The binder covers a broad surface of shikimate kinase from Waddlia chondrophila, made of several short helical stretches, the ends of strands and the loops between them. The binder itself is a 75-residue minibinder with three helices. Every structure is computed rather than measured, and each effect comes from comparing predicted interfaces.

Target: MESTMNRSTNSKIVLIGYRGVGKTTLGKALADTLKRPFIDTDDLIVQAAKRSIPEIFNHEGEPGFRLIEKRVIASINIPNAVIACGGGAILDSDNVRSLKNNGYLLWLTATSGTLLCRISNEANRPPLTLLPPLEEIETVLKQRTPLYAQYADRTLSTEGKSIQKLLDEIIKDL

Starting binder: SIFKEEELKELFKKMLPMGEEEAKERAKRYKKAGEEQEKRFREQGITDPKELERAMKEWLKEVMVRLFFLLRGDS

Modelled complex:
């Protein structure tokens, strides 16, 4: 049983959760603090496809995006990386298996109202293109929350917390 | 209007695989949103039928991409 502690201290740290919970921002900061490599799976997808994610979607839809996503997740071979993972990656159990192989899954959470606020502030967007966004967020969270809870090794609320506070909480219990 | 509800339903099912009832519900909502957007393009002076059709197709592509990020492709 000795290897479980050793793997825990030298394993991948995988951030999972819905869009807008801050996986990339916190993941970069965590990787910097721990002096570990940082991987964003969306960057890997773009690099592998040599196309932007909107272009992938326009040509191949979600099914094409998910095939590329699965391929790049399976290719991750950096044992101590901090990984920001797409919010829908856990929908495919093969992805979960790959990520859990010497990996520690940290589920970042926020309320649907907070997620809406953060997403609304990310880009200048016409209000008529995503109707009604809160209901869509709540629908997705209802679907995904059981999976996040099932797969996560730890849950961390981002609600009302600074990046530094979150880093302190994560590192304390590593 | 330029977009028929059945065409939107089939687009949702193809591009963002979902159940029949979910696709019907979204097709109804986004058909209505499309009618409002078409009105806005006309108010901006886009009245040529081919130009309007082109503008509406580009609008729908952007909407589908934004919906994809909201529903499926978050990072």
């Amino acid at each position: 049983m000795e290897s479980t502690m050793n793997r825990s201290t030298n394993s991948k740290i995988v951030l999972i959760g819905y869009r807008g919970v801050g996986k990339t921002t916190l993941g970069k900061a965590l990787a910097d603090t721990l002096k570990r490599p940082f991987i964003d799976t969306d960057d890997l997808i773009v690099q592998a496809a040599k196309r932007s994610i909107p272009e992938i979607f326009n040509h191949e839809g979600e099914p094409g995006f998910r095939l590329i996503e699965k391929r790049v997740i399976a290719s991750i071979n950096i044992p101590n990386a901090v990984i920001a993972c797409g919010g829908g990656a856990i929908l495919d159990s093969d992805n979960v298996r790959s990520l859990k192989n010497n990996g520690y899954l940290l589920w970042l959470t926020a309320t649907s109202g907070t997620l809406l606020c953060r997403i609304s502030n990310e880009a200048n967007r016409p209000p008529l293109t995503l109707l009604p966004p809160l209901e869509e967020i709540e629908t997705v969270l209802k679907q995904r929350t059981p999976l996040y809870a099932q797969y996560a090794d730890r849950t961390l609320s981002t609600e009302g917390k600074s990046i530094q506070k979150l880093l302190d909480e994560i590192i304390k219990d590593l | 209007s330029i977009f028929k509800e059945e065409e939107l339903k089939e687009l949702f099912k193809k591009m963002l695989p979902m159940g029949e009832e979910e696709a019907k519900e979204r097709a109804k909502r986004y058909k209505k949103a499309g009618e409002e957007q078409e009105k806005r393009f006309r108010e901006q002076g886009i009245t040529d039928p081919k130009e309007l059709e082109r503008a509406m197709k580009e609008w729908l592509k952007e909407v589908m991409v934004r919906l994809f990020f909201l529903l499926r492709g978050d990072s």

Each step mutates the reference, meaning the best design so far.

## Step 1: A33S, L67I

With A33S and L67I in place, predicted binding is far weaker than for the starting design. Binder A33, in helix 2, only grazes target L128, and binder L67, in helix 3, only grazes target E136. The variant has no reliable pose, and such light contacts do not explain why. Both mutations are dropped.

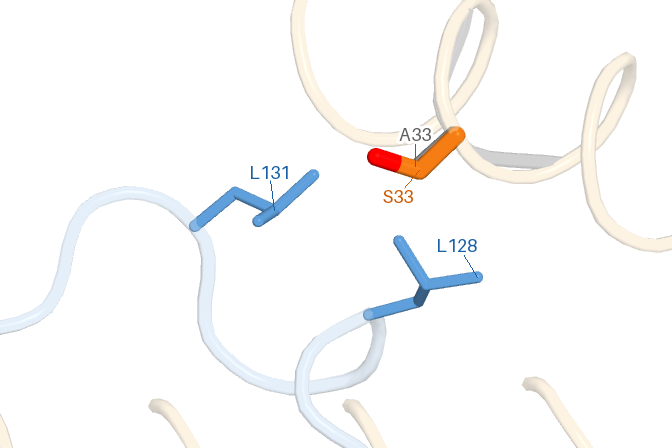
A33S near target L128 and L131, with the variant laid onto the earlier pose, the old side chain in gray, the new one in orange and target residues in blue. Each close-up shows one of several predicted models, with close polar atoms joined by dashes; the text follows the consensus of the predictions, so the two can differ.

## Step 2: M15K, V65T, F69L, L71R

Incorporating M15K, V65T, F69L and L71R is predicted to boost affinity. In helix 1, K15 stays against target F57 and adds hydrogen bonds to the backbone of F57 and N58. In helix 3, T65 keeps valine's contacts with target P54 and F57, while its hydroxyl bonds to N58. L69 makes lighter contact than the phenylalanine, which rested on target I53 and P54. R71 retains leucine's contact with target V140 and its backbone bond to R144.

The added hydrogen bonds may help, but no single mutation can be credited. All four enter the reference.

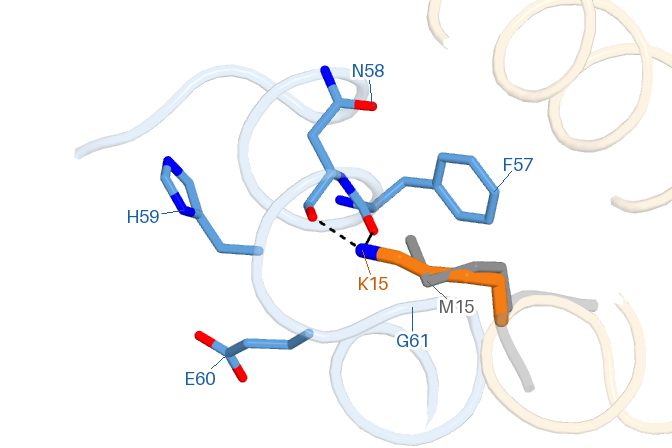
M15K beside target F57, N58 and G61.

## Step 3: L69I

Mutation L69I, predicted affinity flag: down. Binder L69 brushes target R19 and I53, and isoleucine brushes R19 and P54. Elsewhere, binder D74 comes close to the like-charged target E122. Branching next to the backbone may fit this spot less well, though the contacts are too light to settle it. Leucine stays.

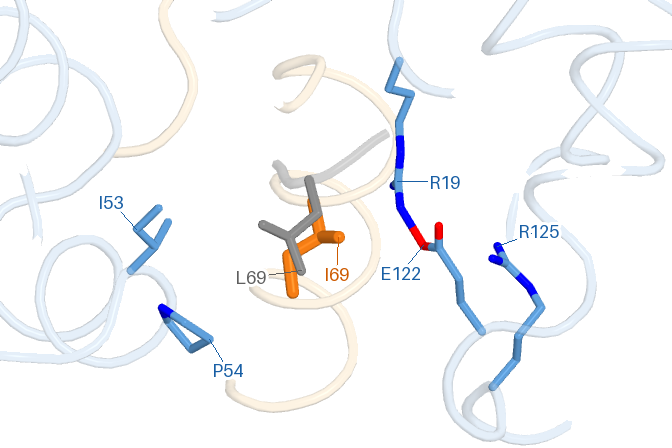
L69I with target R19, I53 and P54.

## Step 4: L67K

The L67K variant is built from the reference and is expected to be the weaker binder. In the reference, binder L67 lies against target L131 and E136. Lysine forms a salt bridge with E136 but gives up L131, and binder R71 leaves target V140. The new charge pair apparently does not repay the lost nonpolar contact. The reference is unchanged.

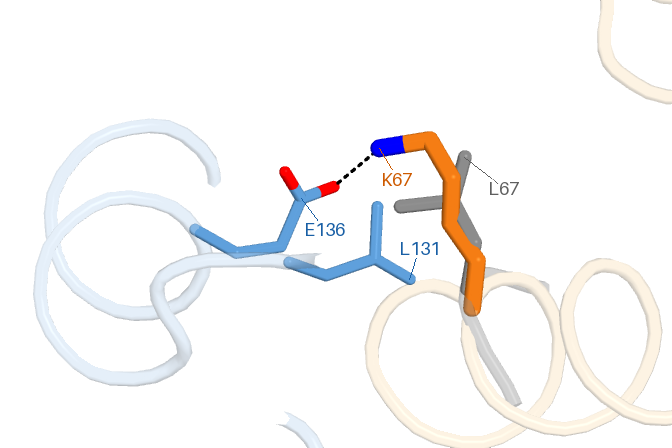
L67K beside target L131 and E136.

## Step 5: T65I

With T65I in place, modelled binding is weaker than for the reference. Isoleucine still touches target P54, F57 and N58, but has no hydroxyl to bond with N58. Salt bridges gained elsewhere do not rescue it. This suggests that a small side chain with a hydrogen-bonding group suits the site better than extra hydrocarbon. T65 stays.

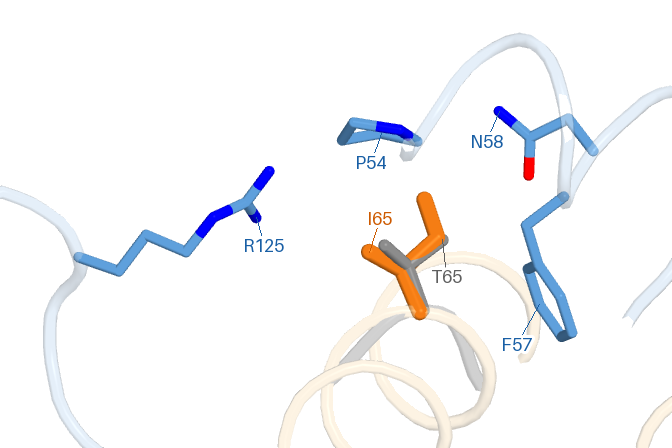
T65I against target P54, F57 and N58.

## Step 6: L16K, R26S

Incorporating L16K and R26S is predicted to reduce affinity sharply. In the reference, binder L16 rests on target F57, and binder R26, in helix 2, forms a salt bridge with target E136. The variant cannot be placed with confidence. Putting a charge at a nonpolar contact and removing a charge pair are both plausible causes, and this step cannot separate them. Neither mutation is kept.

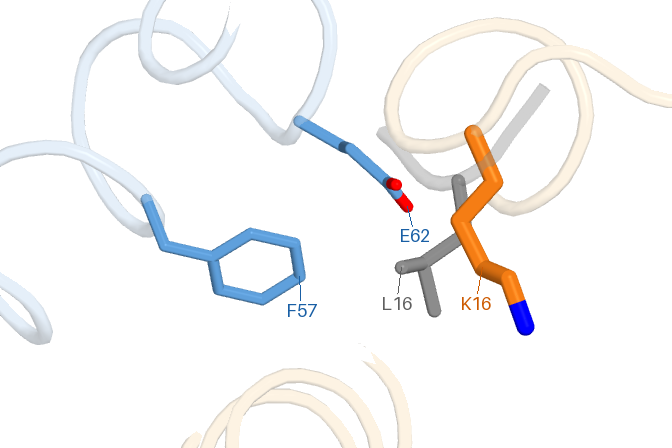
L16K near target F57 and E62.

## Step 7: L16M, L67Q

Mutations L16M and L67Q, predicted affinity flag: up. Binder M16 preserves the nonpolar contact with target F57. Binder Q67 stays against target L131, reaches T129 and hydrogen-bonds to the L131 backbone, which a leucine side chain cannot do. Binder R26 and R29 also settle against L131.

A neutral amide may suit the exposed backbone of this loop, although its share of the gain cannot be separated from methionine's. The pair becomes part of the reference.

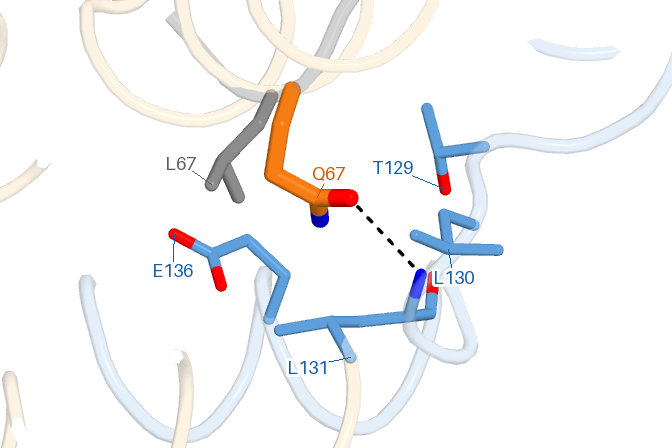
L67Q beside target T129, L131 and E136.

## Step 8: E22Q, R26Y, A33G, R72F

The variant carrying E22Q, R26Y, A33G and R72F is computed to bind more weakly than the reference. Binder position 22 is marginal to the interface with either residue. Y26 keeps target L131 but trades the E136 salt bridge for a hydrogen bond, and G33 lacks the methyl group that met target L130.

Near the end of helix 3, F72 still contacts target I53 and F65, but loses arginine's salt bridge to D42 and the backbone bond to R144. Lost charge pairing is a reasonable suspect, though no mutation is isolated. All four are dropped.

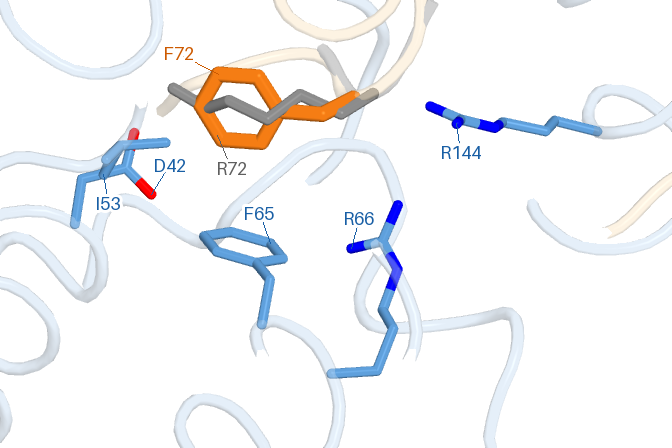
R72F among target D42, I53, F65 and R144.

## Step 9: R26D

With R26D in place, binding is predicted to be weaker than for the reference. Arginine lies along target L131 and pairs with E136. The short aspartate loses both interactions and brings a negative charge close to E136. A long, positive side chain seems the better match, consistent with the earlier variants that replace this arginine. R26 stays.

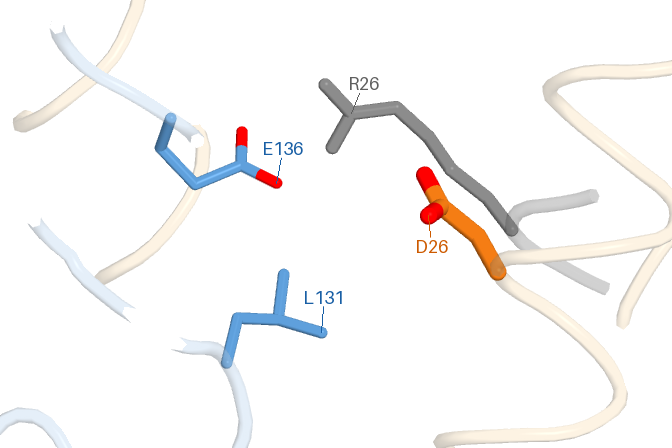
R26D near target L131 and E136.

## Step 10: K15M, R71L

Incorporating K15M and R71L, both returns to the starting residues, is expected to reduce affinity. M15 still covers target F57 and G61 but loses the side-chain hydrogen bonds to the F57 and N58 backbone. L71 keeps target V140 but lacks the salt bridge that R71 makes with E136 in the current reference. Binder R26 and Y30 also leave target L131. Either lost polar interaction could matter, and the reference stands.

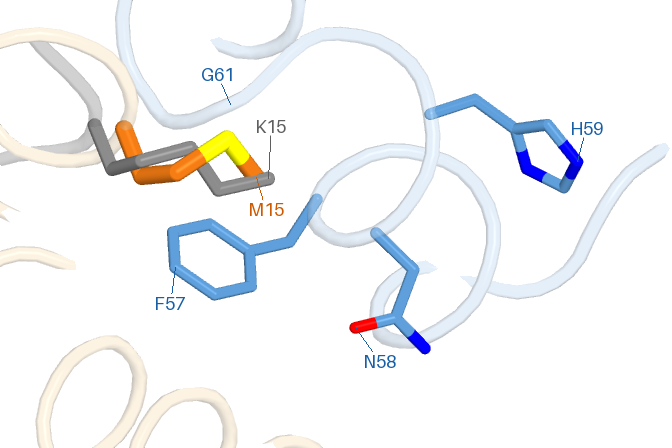
K15M beside target F57, N58 and G61.

## Step 11: Q67T, F68N, L70I, R71G

Mutations Q67T, F68N, L70I and R71G, predicted affinity flag: far down. The pose shifts. Binder F68 had nestled against target F57, E62 and F65, whereas N68 makes backbone hydrogen bonds to target R66 and R144. T67 loses the bond to target L131. I70 moves from target T129, P133, E136 and I137 over to R19 and I53, and G71 has no side chain to offer target E136 or V140.

Together, these changes probably remove much of what seats helix 3. None is carried forward.

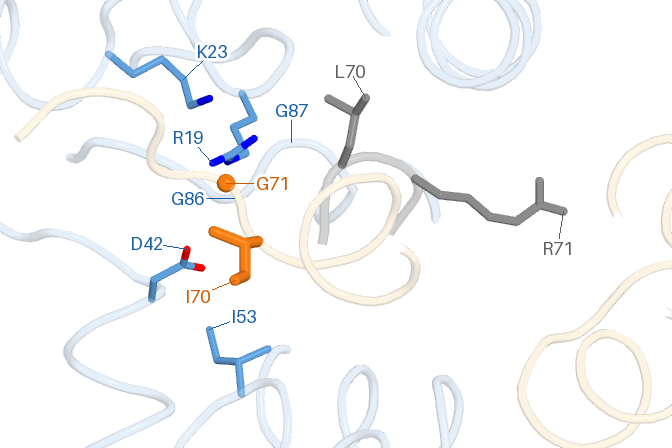
L70I and R71G near target R19, K23, D42 and I53, with the old binder laid onto the new pose.

## Step 12: L69K

The L69K variant is modelled as a much weaker binder than the reference. Binder L69 now sits against target P54, with a backbone hydrogen bond to R19. Lysine loses that bond and only skims both residues, while binder R26 and R29 lose contact with target L131.

A positive charge beside R19 may be unwelcome. Since isoleucine also falls short, shape probably matters along with nonpolar character. L69 is retained.

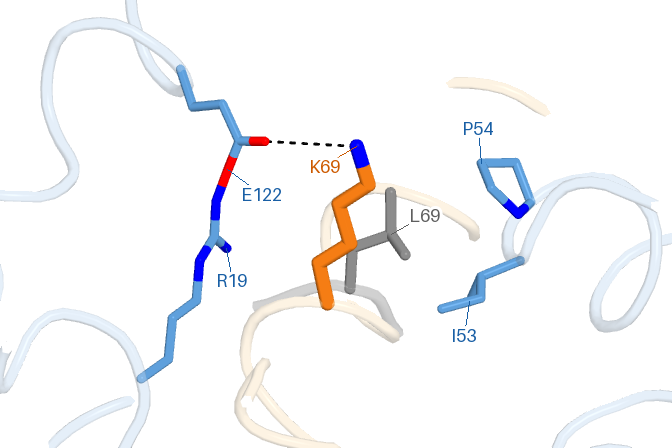
L69K near target R19, I53 and P54.

## Step 13: L70Q

With L70Q in place, computed binding is weaker than for the reference. Glutamine keeps the backbone bond to target Y18 but loses leucine's contacts with T129, P133, E136 and I137. The salt bridge between binder D74 and target R19 also disappears. This partly hydrophobic recess appears to favor a nonpolar side chain, and L70 stays.

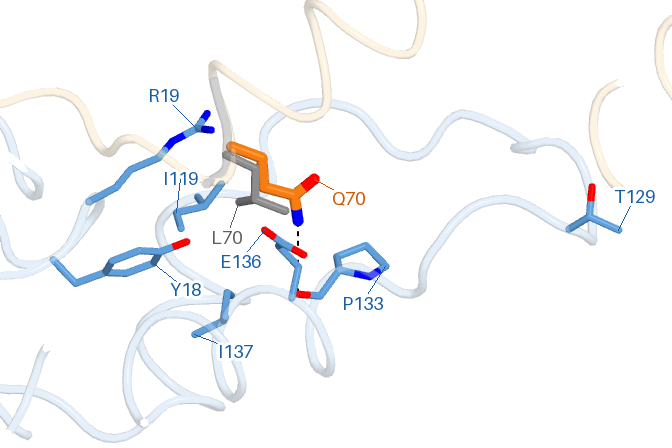
L70Q among target Y18, T129, P133, E136 and I137.

## Step 14: P17M

Incorporating P17M is predicted to boost affinity. In the loop after helix 1, binder P17 touches target P63, while the longer methionine reaches both P63 and E62. Elsewhere, binder R66 gains a hydrogen bond to the target L128 backbone, and binder Q67 shifts from target L131 toward E136. Wider coverage or a less constrained loop could account for the gain. M17 joins the reference.

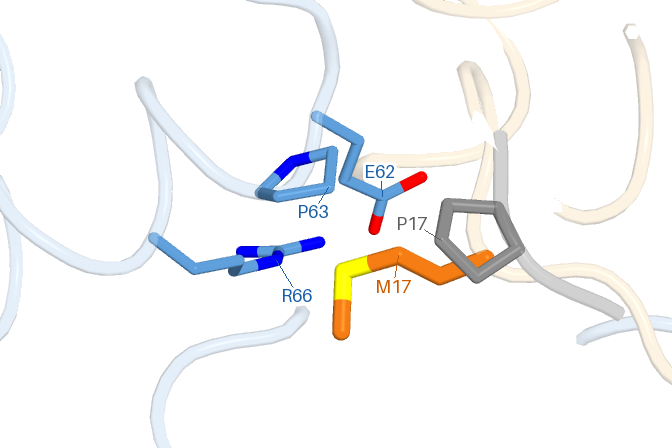
P17M beside target E62 and P63.

## Step 15: K15M

Mutation K15M, predicted affinity flag: flat. Methionine keeps the contacts with target F57 and G61 and the backbone bond to E62, losing only the hydrogen bond to the N58 backbone. That bond seems to add little here. This points toward R71L as the costly mutation in step 10, although the reference has changed since then. K15 stays.

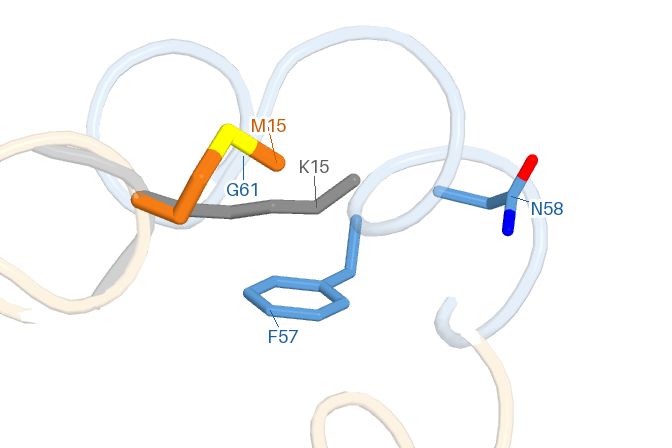
K15M against target F57, N58 and G61.

## The resulting design

The best design is the step 14 variant, carrying M15K, L16M, P17M, V65T, L67Q, F69L and L71R. Its modelled interface is confident, and it is predicted to bind far better than the start.

Final binder: SIFKEEELKELFKKKMMMGEEEAKERAKRYKKAGEEQEKRFREQGITDPKELERAMKEWLKEVMTRQFLLRRGDS

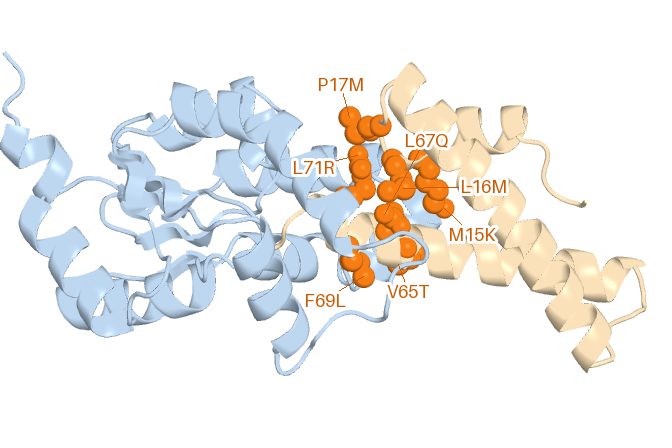
The whole final complex, with the target in pale blue, the binder in pale orange and side chains that differ from the start as orange spheres.

## What the target wants

Around target F57, the predictions favor a long side chain at binder position 15, where lysine and methionine both serve, and methionine at 17. They favor a small hydroxyl-bearing residue at 65, bonding to target N58. Binder M16 and F68 add nonpolar contact with F57, though neither is tested alone.

Helix 3 carries much of the interface. The favored designs have leucine at 69 beside target P54, leucine at 70 against target P133, and a neutral glutamine at 67. Binder arginines face the target's acids: R26 and R71 pair with E136, and R72 with D42, with the most direct evidence for R26.

The predictions argue against aspartate at binder position 26, isoleucine at 65 or 69, lysine at 67 or 69, glutamine at 70, and removing several of helix 3's large side chains together.